# Mutating a nanobody against a Bacteroidota matrixin

The target is a matrixin family metalloprotease from Bacteroidota: MPPEYLTFLQQSVHRFYGYPCVVKPAVPLTPNLLAASQTRYEASKILLKYNSPQNLLLITTQDIAHRKSAAVPEYGIFGLGYRPGTTCVVSTFRLQRHVSRAKMLERLEKVALHEIGHNLGLPHCTHDKHCMMQAAQGTIKQVDLEKVWFCEGCRAKLE

The starting nanobody, numbered sequentially rather than by an antibody scheme: QVQLVESGGGSVQAGGSLRLSCAASGYRLPLTAMGWFRQAPGKEREGVAALRRYDGSTYYADSVKGRFTVSLDNAKNTVYLQMNSLKPEDTALYYCAARSAGYTDISDESGYRYWGQGTQVTVSA

Backbone model:
Amino acid sequence: MPPEYLTFLQQSVHRFYGYPCVVKPAVPLTPNLLAASQTRYEASKILLKYNSPQNLLLITTQDIAHRKSAAVPEYGIFGLGYRPGTTCVVSTFRLQRHVSRAKMLERLEKVALHEIGHNLGLPHCTHDKHCMMQAAQGTIKQVDLEKVWFCEGCRAKLE
Amino acid sequence: QVQLVESGGGSVQAGGSLRLSCAASGYRLPLTAMGWFRQAPGKEREGVAALRRYDGSTYYADSVKGRFTVSLDNAKNTVYLQMNSLKPEDTALYYCAARSAGYTDISDESGYRYWGQGTQVTVSA
Repeated sequence: MPPEYLTFLQQSVHRFYGYPCVVKPAVPLTPNLLAASQTRYEASKILLKYNSPQNLLLITTQDIAHRKSAAVPEYGIFGLGYRPGTTCVVSTFRLQRHVSRAKMLERLEKVALHEIGHNLGLPHCTHDKHCMMQAAQGTIKQVDLEKVWFCEGCRAKLE
Repeated sequence: QVQLVESGGGSVQAGGSLRLSCAASGYRLPLTAMGWFRQAPGKEREGVAALRRYDGSTYYADSVKGRFTVSLDNAKNTVYLQMNSLKPEDTALYYCAARSAGYTDISDESGYRYWGQGTQVTVSA
């Protein structure tokens, strides 16, 4: 994990939520955390293994997946977090394709702040297409449409 | 519930000084910006000065630059407005405002969720 990604997210979380962040030592992605295809990690397994009573944002460069349904048992995602909860995971793997570092970091910030929003209890937004709490459903186009911003309805729920 | 309590308003002659204070309590998430807005009789409310907690960056309306200073006491969660060289046109009801989560433009009134009741500043010629 490039250290500048960690520093960037520390600053983003502190600026946006007002929470100071401490970077902790890396934790392993062991083979038992792989999804059925054995080509990417199961995000729910990562969360279960590393769930913390203290707020924890996990960051990986490895691809992650989630079970969407019985018919779609493995589906690539940008991040996953408990709602409510204290633990979430995000991946740069699907954010970095064919874009500048600056664009990738903008995407990473939105995805991380979104998952922390779920930890705080926010559902997906249904009111404003530019709100970071919109459901991306694995589409980078939606992430790029969002602002580093919550709509008024979502901000009210953070009280 | 979040409460913002302003104090320090009053009457002063032109050229005088006043210091406004606003104490914040009852917030569950950190307040990420605090600031001052004012409304003169018959006019729209306008931004005066604001401060972002994370990096201490500030905003000032052009009409008050060089005369007003916004500051924050982190230990007391209190924002101040030092108003020097006061003019009659500074006469207004001054509101303290605050926001949580977000780092959009601190001069943008629409981003401030919490508001005080206001304190009157009157500057006589």

All structures and effects on binding here are a prediction model's educated guesses, not measurements.

## Round 1: Thr32 to Ile, Arg53 to Lys

The nanobody's Thr32, in CDR1, grazes the target's Arg15, Phe16, Tyr17 and Gly18, while Arg53 in CDR2 has no consistent partner. The double mutant is expected to be a stronger binder and becomes the parent, the design on which further mutations are made.

Ile32 brushes the same residues, and Lys53 also stays clear. A more hydrophobic residue may suit this partly aromatic patch, but the contacts neither explain the gain nor assign it to one mutation.

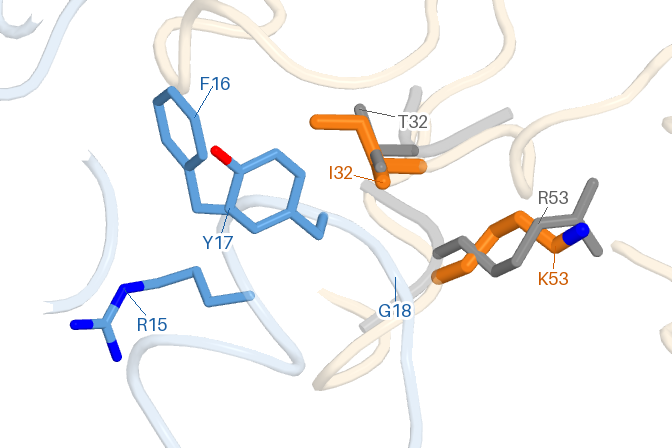
Thr32 to Ile and Arg53 to Lys, with old side chains in gray, new ones in orange and target Arg15, Phe16, Tyr17 and Gly18 in blue. Only one of the repeated predictions is pictured each time, with dashes for its possible hydrogen bonds; the text follows the consensus of the predictions, so the two can differ.

## Round 2: Ile32 to Ser, Gly102 to Phe

Ile32 lightly touches the target from Arg15 to Gly18, and Gly102 in CDR3 skims its Phe16, Trp149, Phe150 and Arg155. The pair is predicted to diminish binding sharply.

The model cannot place this variant reliably. Serine gives up hydrophobic surface, and phenylalanine may not fit where glycine sat, so either could be responsible.

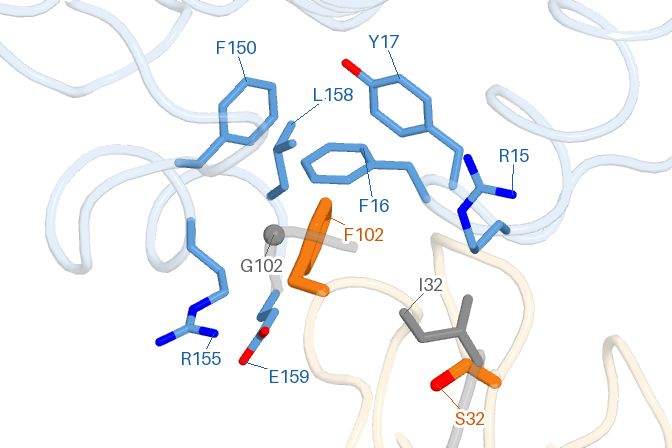
Ile32 to Ser and Gly102 to Phe, with target residues including Phe16, Tyr17, Phe150 and Arg155.

## Round 3: Thr104 to Leu

Thr104, in CDR3, makes only glancing contact with the target's Phe16. The mutant comes out behind in the prediction, so the parent stays.

Leu104 keeps no stable contact with the target. In this parent, the loop apparently does not present the larger side chain to the surface.

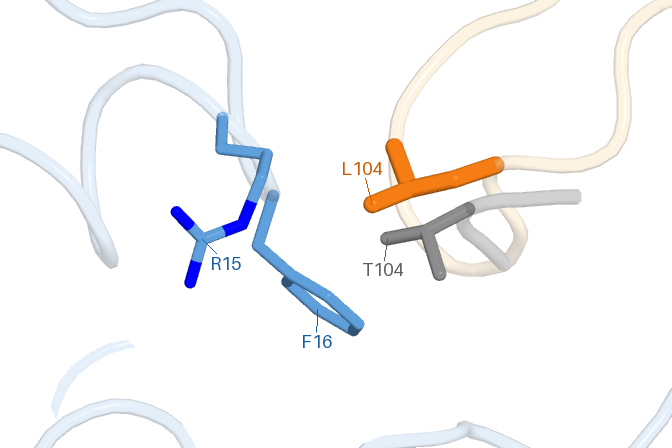
Thr104 to Leu, with target Arg15 and Phe16.

## Round 4: Tyr54 to Leu, Tyr114 to Asp

Tyr54 in CDR2 lies against Gln11, His14 and Arg15 on a target helix, and Tyr114 in CDR3 rests on the target's Glu159. This variant is expected to be a much weaker binder.

No dependable complex emerges. Leucine lacks the flat ring that covered the helix, and aspartate would bring a negative charge near Glu159. Both are plausible costs.

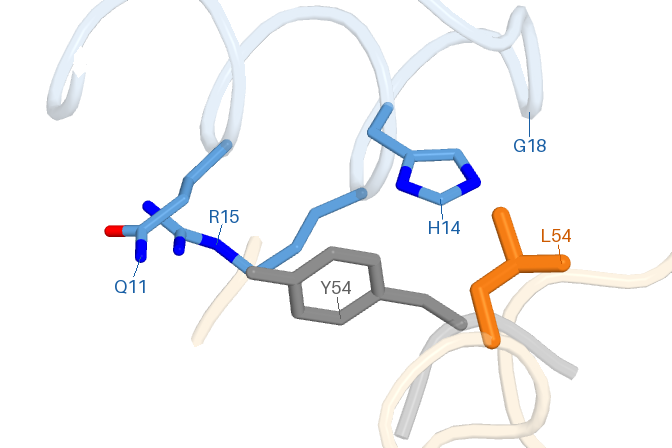
Tyr54 to Leu, with target Gln11, His14, Arg15 and Gly18.

## Round 5: Leu29 to Ile, Gly102 to Lys

Leu29 in CDR1 makes a hydrophobic contact with the target's Leu158, while Gly102 sits lightly against its Phe16, Trp149, Phe150 and Arg155. Together, the mutations come out far behind in the prediction.

The binding position is again uncertain. Isoleucine branches closer to the backbone and may fit Leu158 less well. As in round 2, position 102 may have no room for a large side chain, though neither round tests that alone.

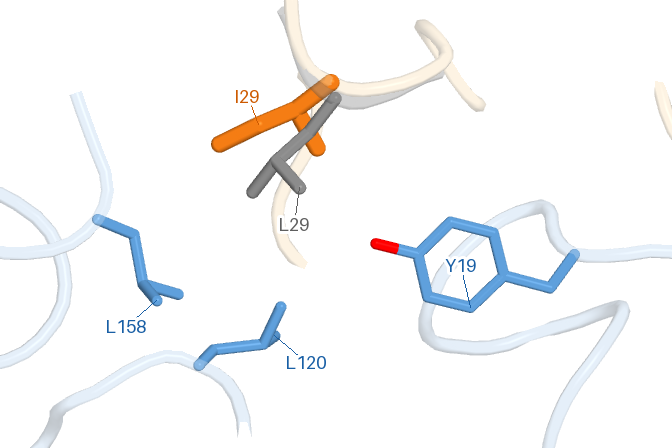
Leu29 to Ile, laid onto the parent's pose, with target Tyr19, Leu120 and Leu158.

## Round 6: Arg99 to Met

Arg99, at the start of CDR3, has no lasting contact with the target. Replacing it is predicted to boost binding, and Met99 is carried forward.

Methionine does not engage the target either, but other contacts shift. The nanobody's Tyr103 now leans on the target's Arg155, while Ala101 loses its packing against target Phe16, and Arg113 against target Glu159. The effect is probably indirect: removing a charge at the loop's base may let CDR3 settle differently.

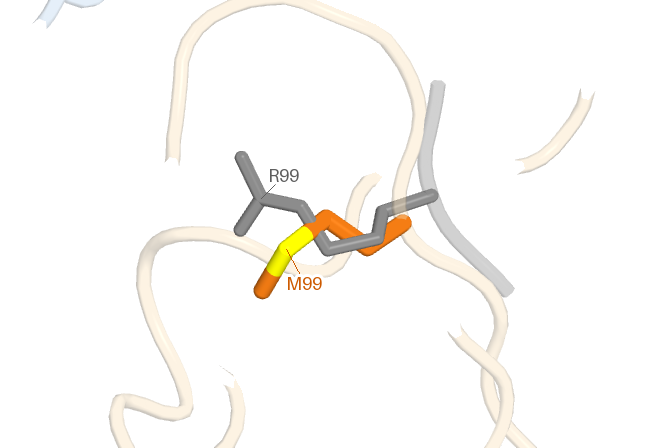
Arg99 to Met, with no target residue near enough to be drawn.

## Round 7: Ile32 to Tyr, Tyr54 to His

In the new parent, Ile32 sits against the target's Tyr17, and Tyr54 still covers its Gln11, His14 and Arg15. The combination is predicted to diminish binding greatly.

The model finds no convincing arrangement. Tyrosine may be too bulky at position 32, and histidine offers the helix a smaller, more polar ring. This round cannot separate the two.

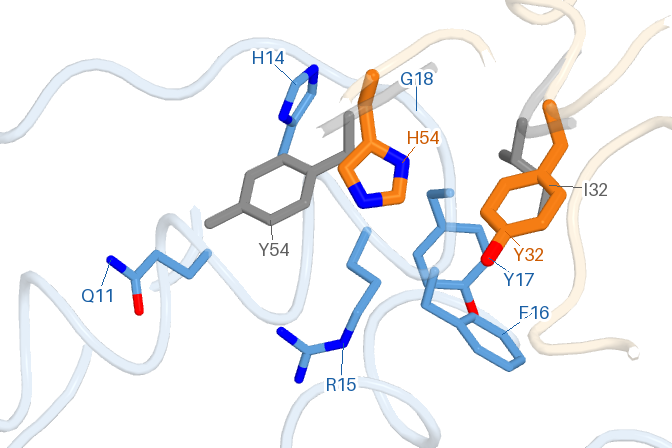
Ile32 to Tyr and Tyr54 to His, with target Gln11 and His14 through Gly18.

## Round 8: Pro30 to Phe, Tyr114 to His

Pro30 in CDR1 nestles against the target's loop residues Gly18 and Tyr19, and Tyr114 now only brushes target Glu159. A much weaker binder is expected from this pair.

Phe30 keeps the Tyr19 contact but loses Gly18. His114 still grazes Glu159, which gains a hydrogen bond from the nanobody's Ser100, evidently without making up the loss. Compact, rigid proline may follow the target loop better, although His114 could share the blame.

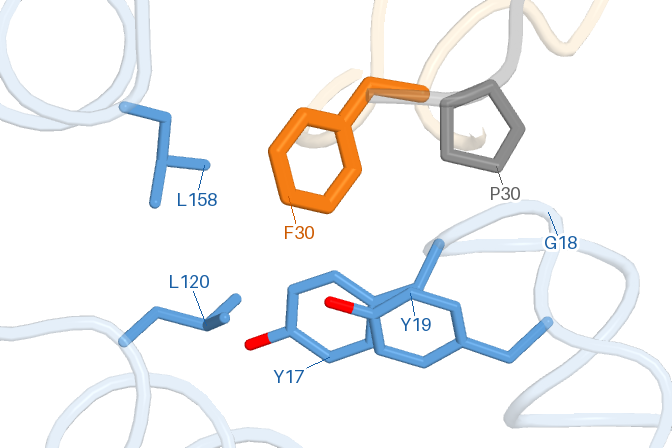
Pro30 to Phe, with target Tyr17, Gly18, Tyr19, Leu120 and Leu158.

## Round 9: Ile32 to Tyr

Ile32, which rests on the target's Tyr17, now changes by itself. The mutant comes out far behind in the prediction.

It has no reliable placement, probably because the ring crowds the target around Tyr17. This mutation is enough to account for round 7, leaving the effect of His54 unknown.

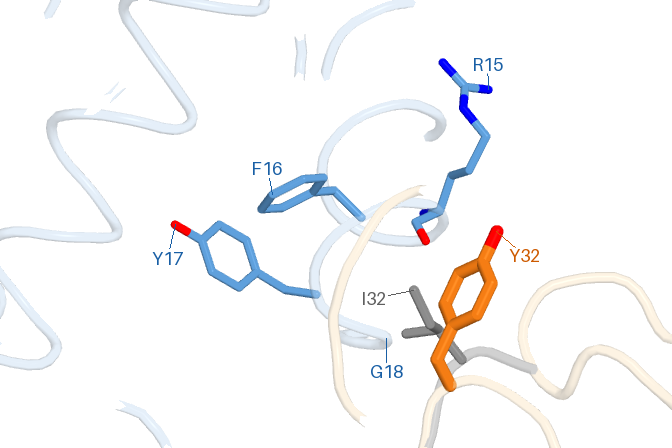
Ile32 to Tyr, with target Arg15, Phe16, Tyr17 and Gly18.

## Round 10: Thr104 to Leu

The mutation from round 3 returns in the Met99 parent, where Thr104 presses against the target's Phe16. This time it is expected to give a stronger binder, and Leu104 joins the parent.

Leucine reaches the target's Arg15, Phe16 and Val148, a fairly hydrophobic patch. Only position 99 differs from round 3, so Met99 likely repositions the loop enough for leucine to land. The same mutation can have opposite effects in different backgrounds.

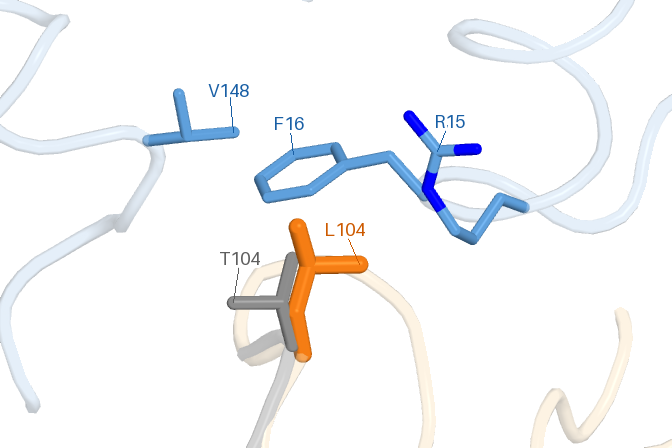
Thr104 to Leu, with target Arg15, Phe16 and Val148.

## Round 11: Arg28 to Gly, Ile32 to Val

Arg28 in CDR1 hydrogen-bonds to the backbone of the target's Leu158, and Ile32 now contacts both target Phe16 and Tyr17. These mutations are predicted to diminish binding substantially.

Gly28 loses the hydrogen bond, and the shorter Val32 reaches Tyr17 but not Phe16. Each removes an interaction, so both may contribute.

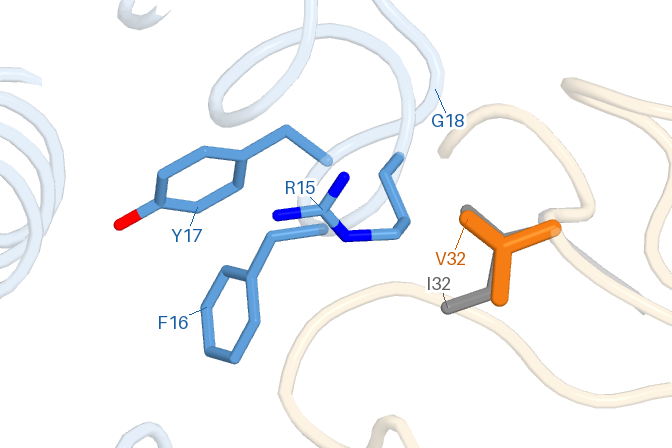
Ile32 to Val, with target Arg15, Phe16, Tyr17 and Gly18.

## Round 12: Ile32 to Leu, Ala101 to Lys

Ile32 lies against the target's Phe16 and Tyr17, and Ala101 in CDR3 also meets Tyr17. In the prediction, this variant falls far behind the parent.

Its position on the target is unresolved. Leucine matches isoleucine in size but not shape, while lysine puts a long, charged chain where a methyl group met an aromatic ring. Either might disrupt the fit.

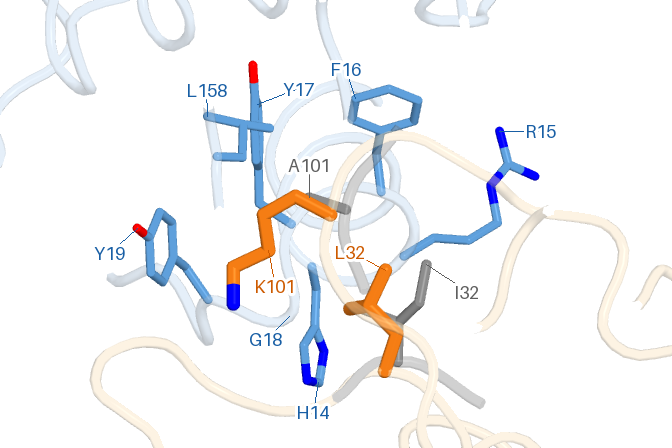
Ile32 to Leu and Ala101 to Lys, with target His14 through Tyr19 and Leu158.

## Round 13: Arg28 to Leu, Ile32 to Phe

The parent's Arg28 bonds to the target backbone at Leu158, and Ile32 contacts target Phe16 and Tyr17. The result is expected to be a far weaker binder.

No trustworthy complex forms in the model. Leucine's side chain cannot donate a hydrogen bond, and phenylalanine may crowd the site as tyrosine seemed to.

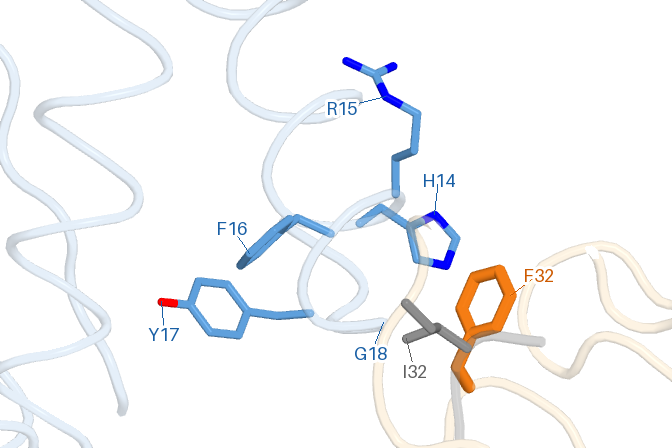
Ile32 to Phe, with target His14 through Gly18.

## Round 14: Arg52 to Asp, Tyr114 to Val

Arg52 in CDR2 lies alongside the target's Arg15, and Tyr114 rests against its Glu159. The prediction puts this pair far behind.

The model cannot settle on a binding position. Aspartate might seem a natural partner for Arg15, but it is much shorter than arginine and may forfeit the packing. Valine also removes the ring at 114, so the cause stays open.

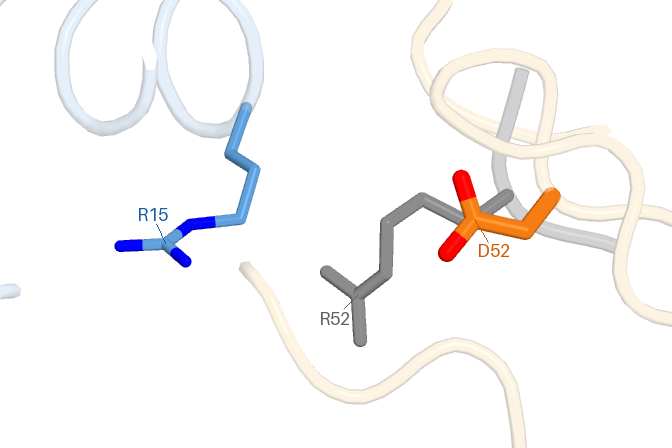
Arg52 to Asp, with target Arg15.

## Round 15: Tyr103 to Met, Leu104 to Asn

In CDR3, Tyr103 contacts the target's Trp149 and Arg155, and Leu104 its Arg15, Phe16 and Val148. The two mutations are predicted to boost binding, and both are kept.

Met103 retains only Trp149, and Asn104 only Arg15, so side-chain packing does not explain the gain. In this design the nanobody's Gly102 makes a backbone-to-backbone hydrogen bond with target Phe150. The new pair may let the loop seat better, though neither can be credited alone.

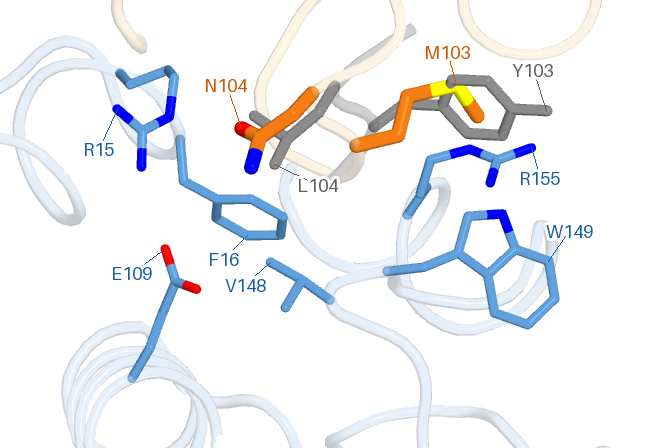
Tyr103 to Met and Leu104 to Asn, with target Arg15, Phe16, Glu109, Val148, Trp149 and Arg155.

## The final design

The round 15 design is the best overall, with a confidently modelled interface, and is expected to be a much stronger binder than the start. It carries Ile32, Lys53, Met99, Met103 and Asn104.

Final sequence: QVQLVESGGGSVQAGGSLRLSCAASGYRLPLIAMGWFRQAPGKEREGVAALRKYDGSTYYADSVKGRFTVSLDNAKNTVYLQMNSLKPEDTALYYCAAMSAGMNDISDESGYRYWGQGTQVTVSA

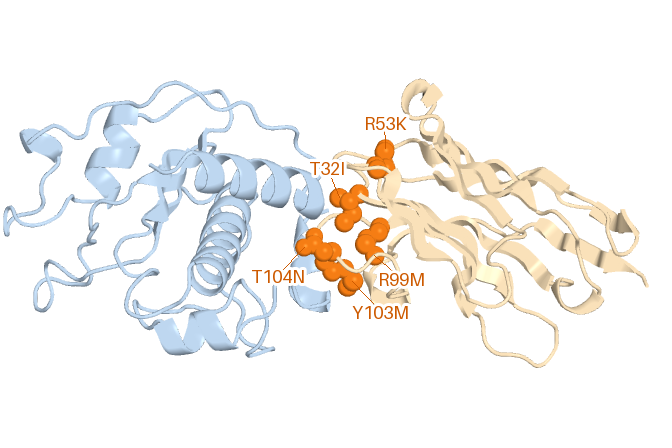
The final complex, with the target in pale blue, the nanobody in pale orange and side chains that differ from the start as orange spheres.

## What this target wants

Along the target's stretch from Gln11 to Tyr19, the predictions favor close shape matching. The nanobody offers a medium, branched Ile32 and a small Ala101 to Tyr17, and a compact Pro30 to Gly18 and Tyr19. Its aromatic Tyr54 and long Arg52 lie against the helix around Arg15.

At the target's C-terminal end, the favored contacts are more polar. The nanobody's Arg28 hydrogen-bonds to the backbone of Leu158, whose side chain meets the hydrophobic Leu29. Target Glu159 takes a salt bridge from Arg113 and a hydrogen bond from Tyr114, while target Arg155 has a backbone hydrogen bond with Ser110.

In CDR3, the predictions favor Met over Arg at 99, glycine at 102 beside target Phe150, and Met103 with Asn104 against target Trp149 and Arg15. What suits position 104 depends on the rest of the loop.

The clearest thing to avoid is tyrosine at 32. Other replacements for Ile32, large residues at 101 or 102, and changes at 28, 29, 30, 52, 54 or 114 also fare badly in the predictions, but they appear only in pairs, so each is a caution rather than a rule.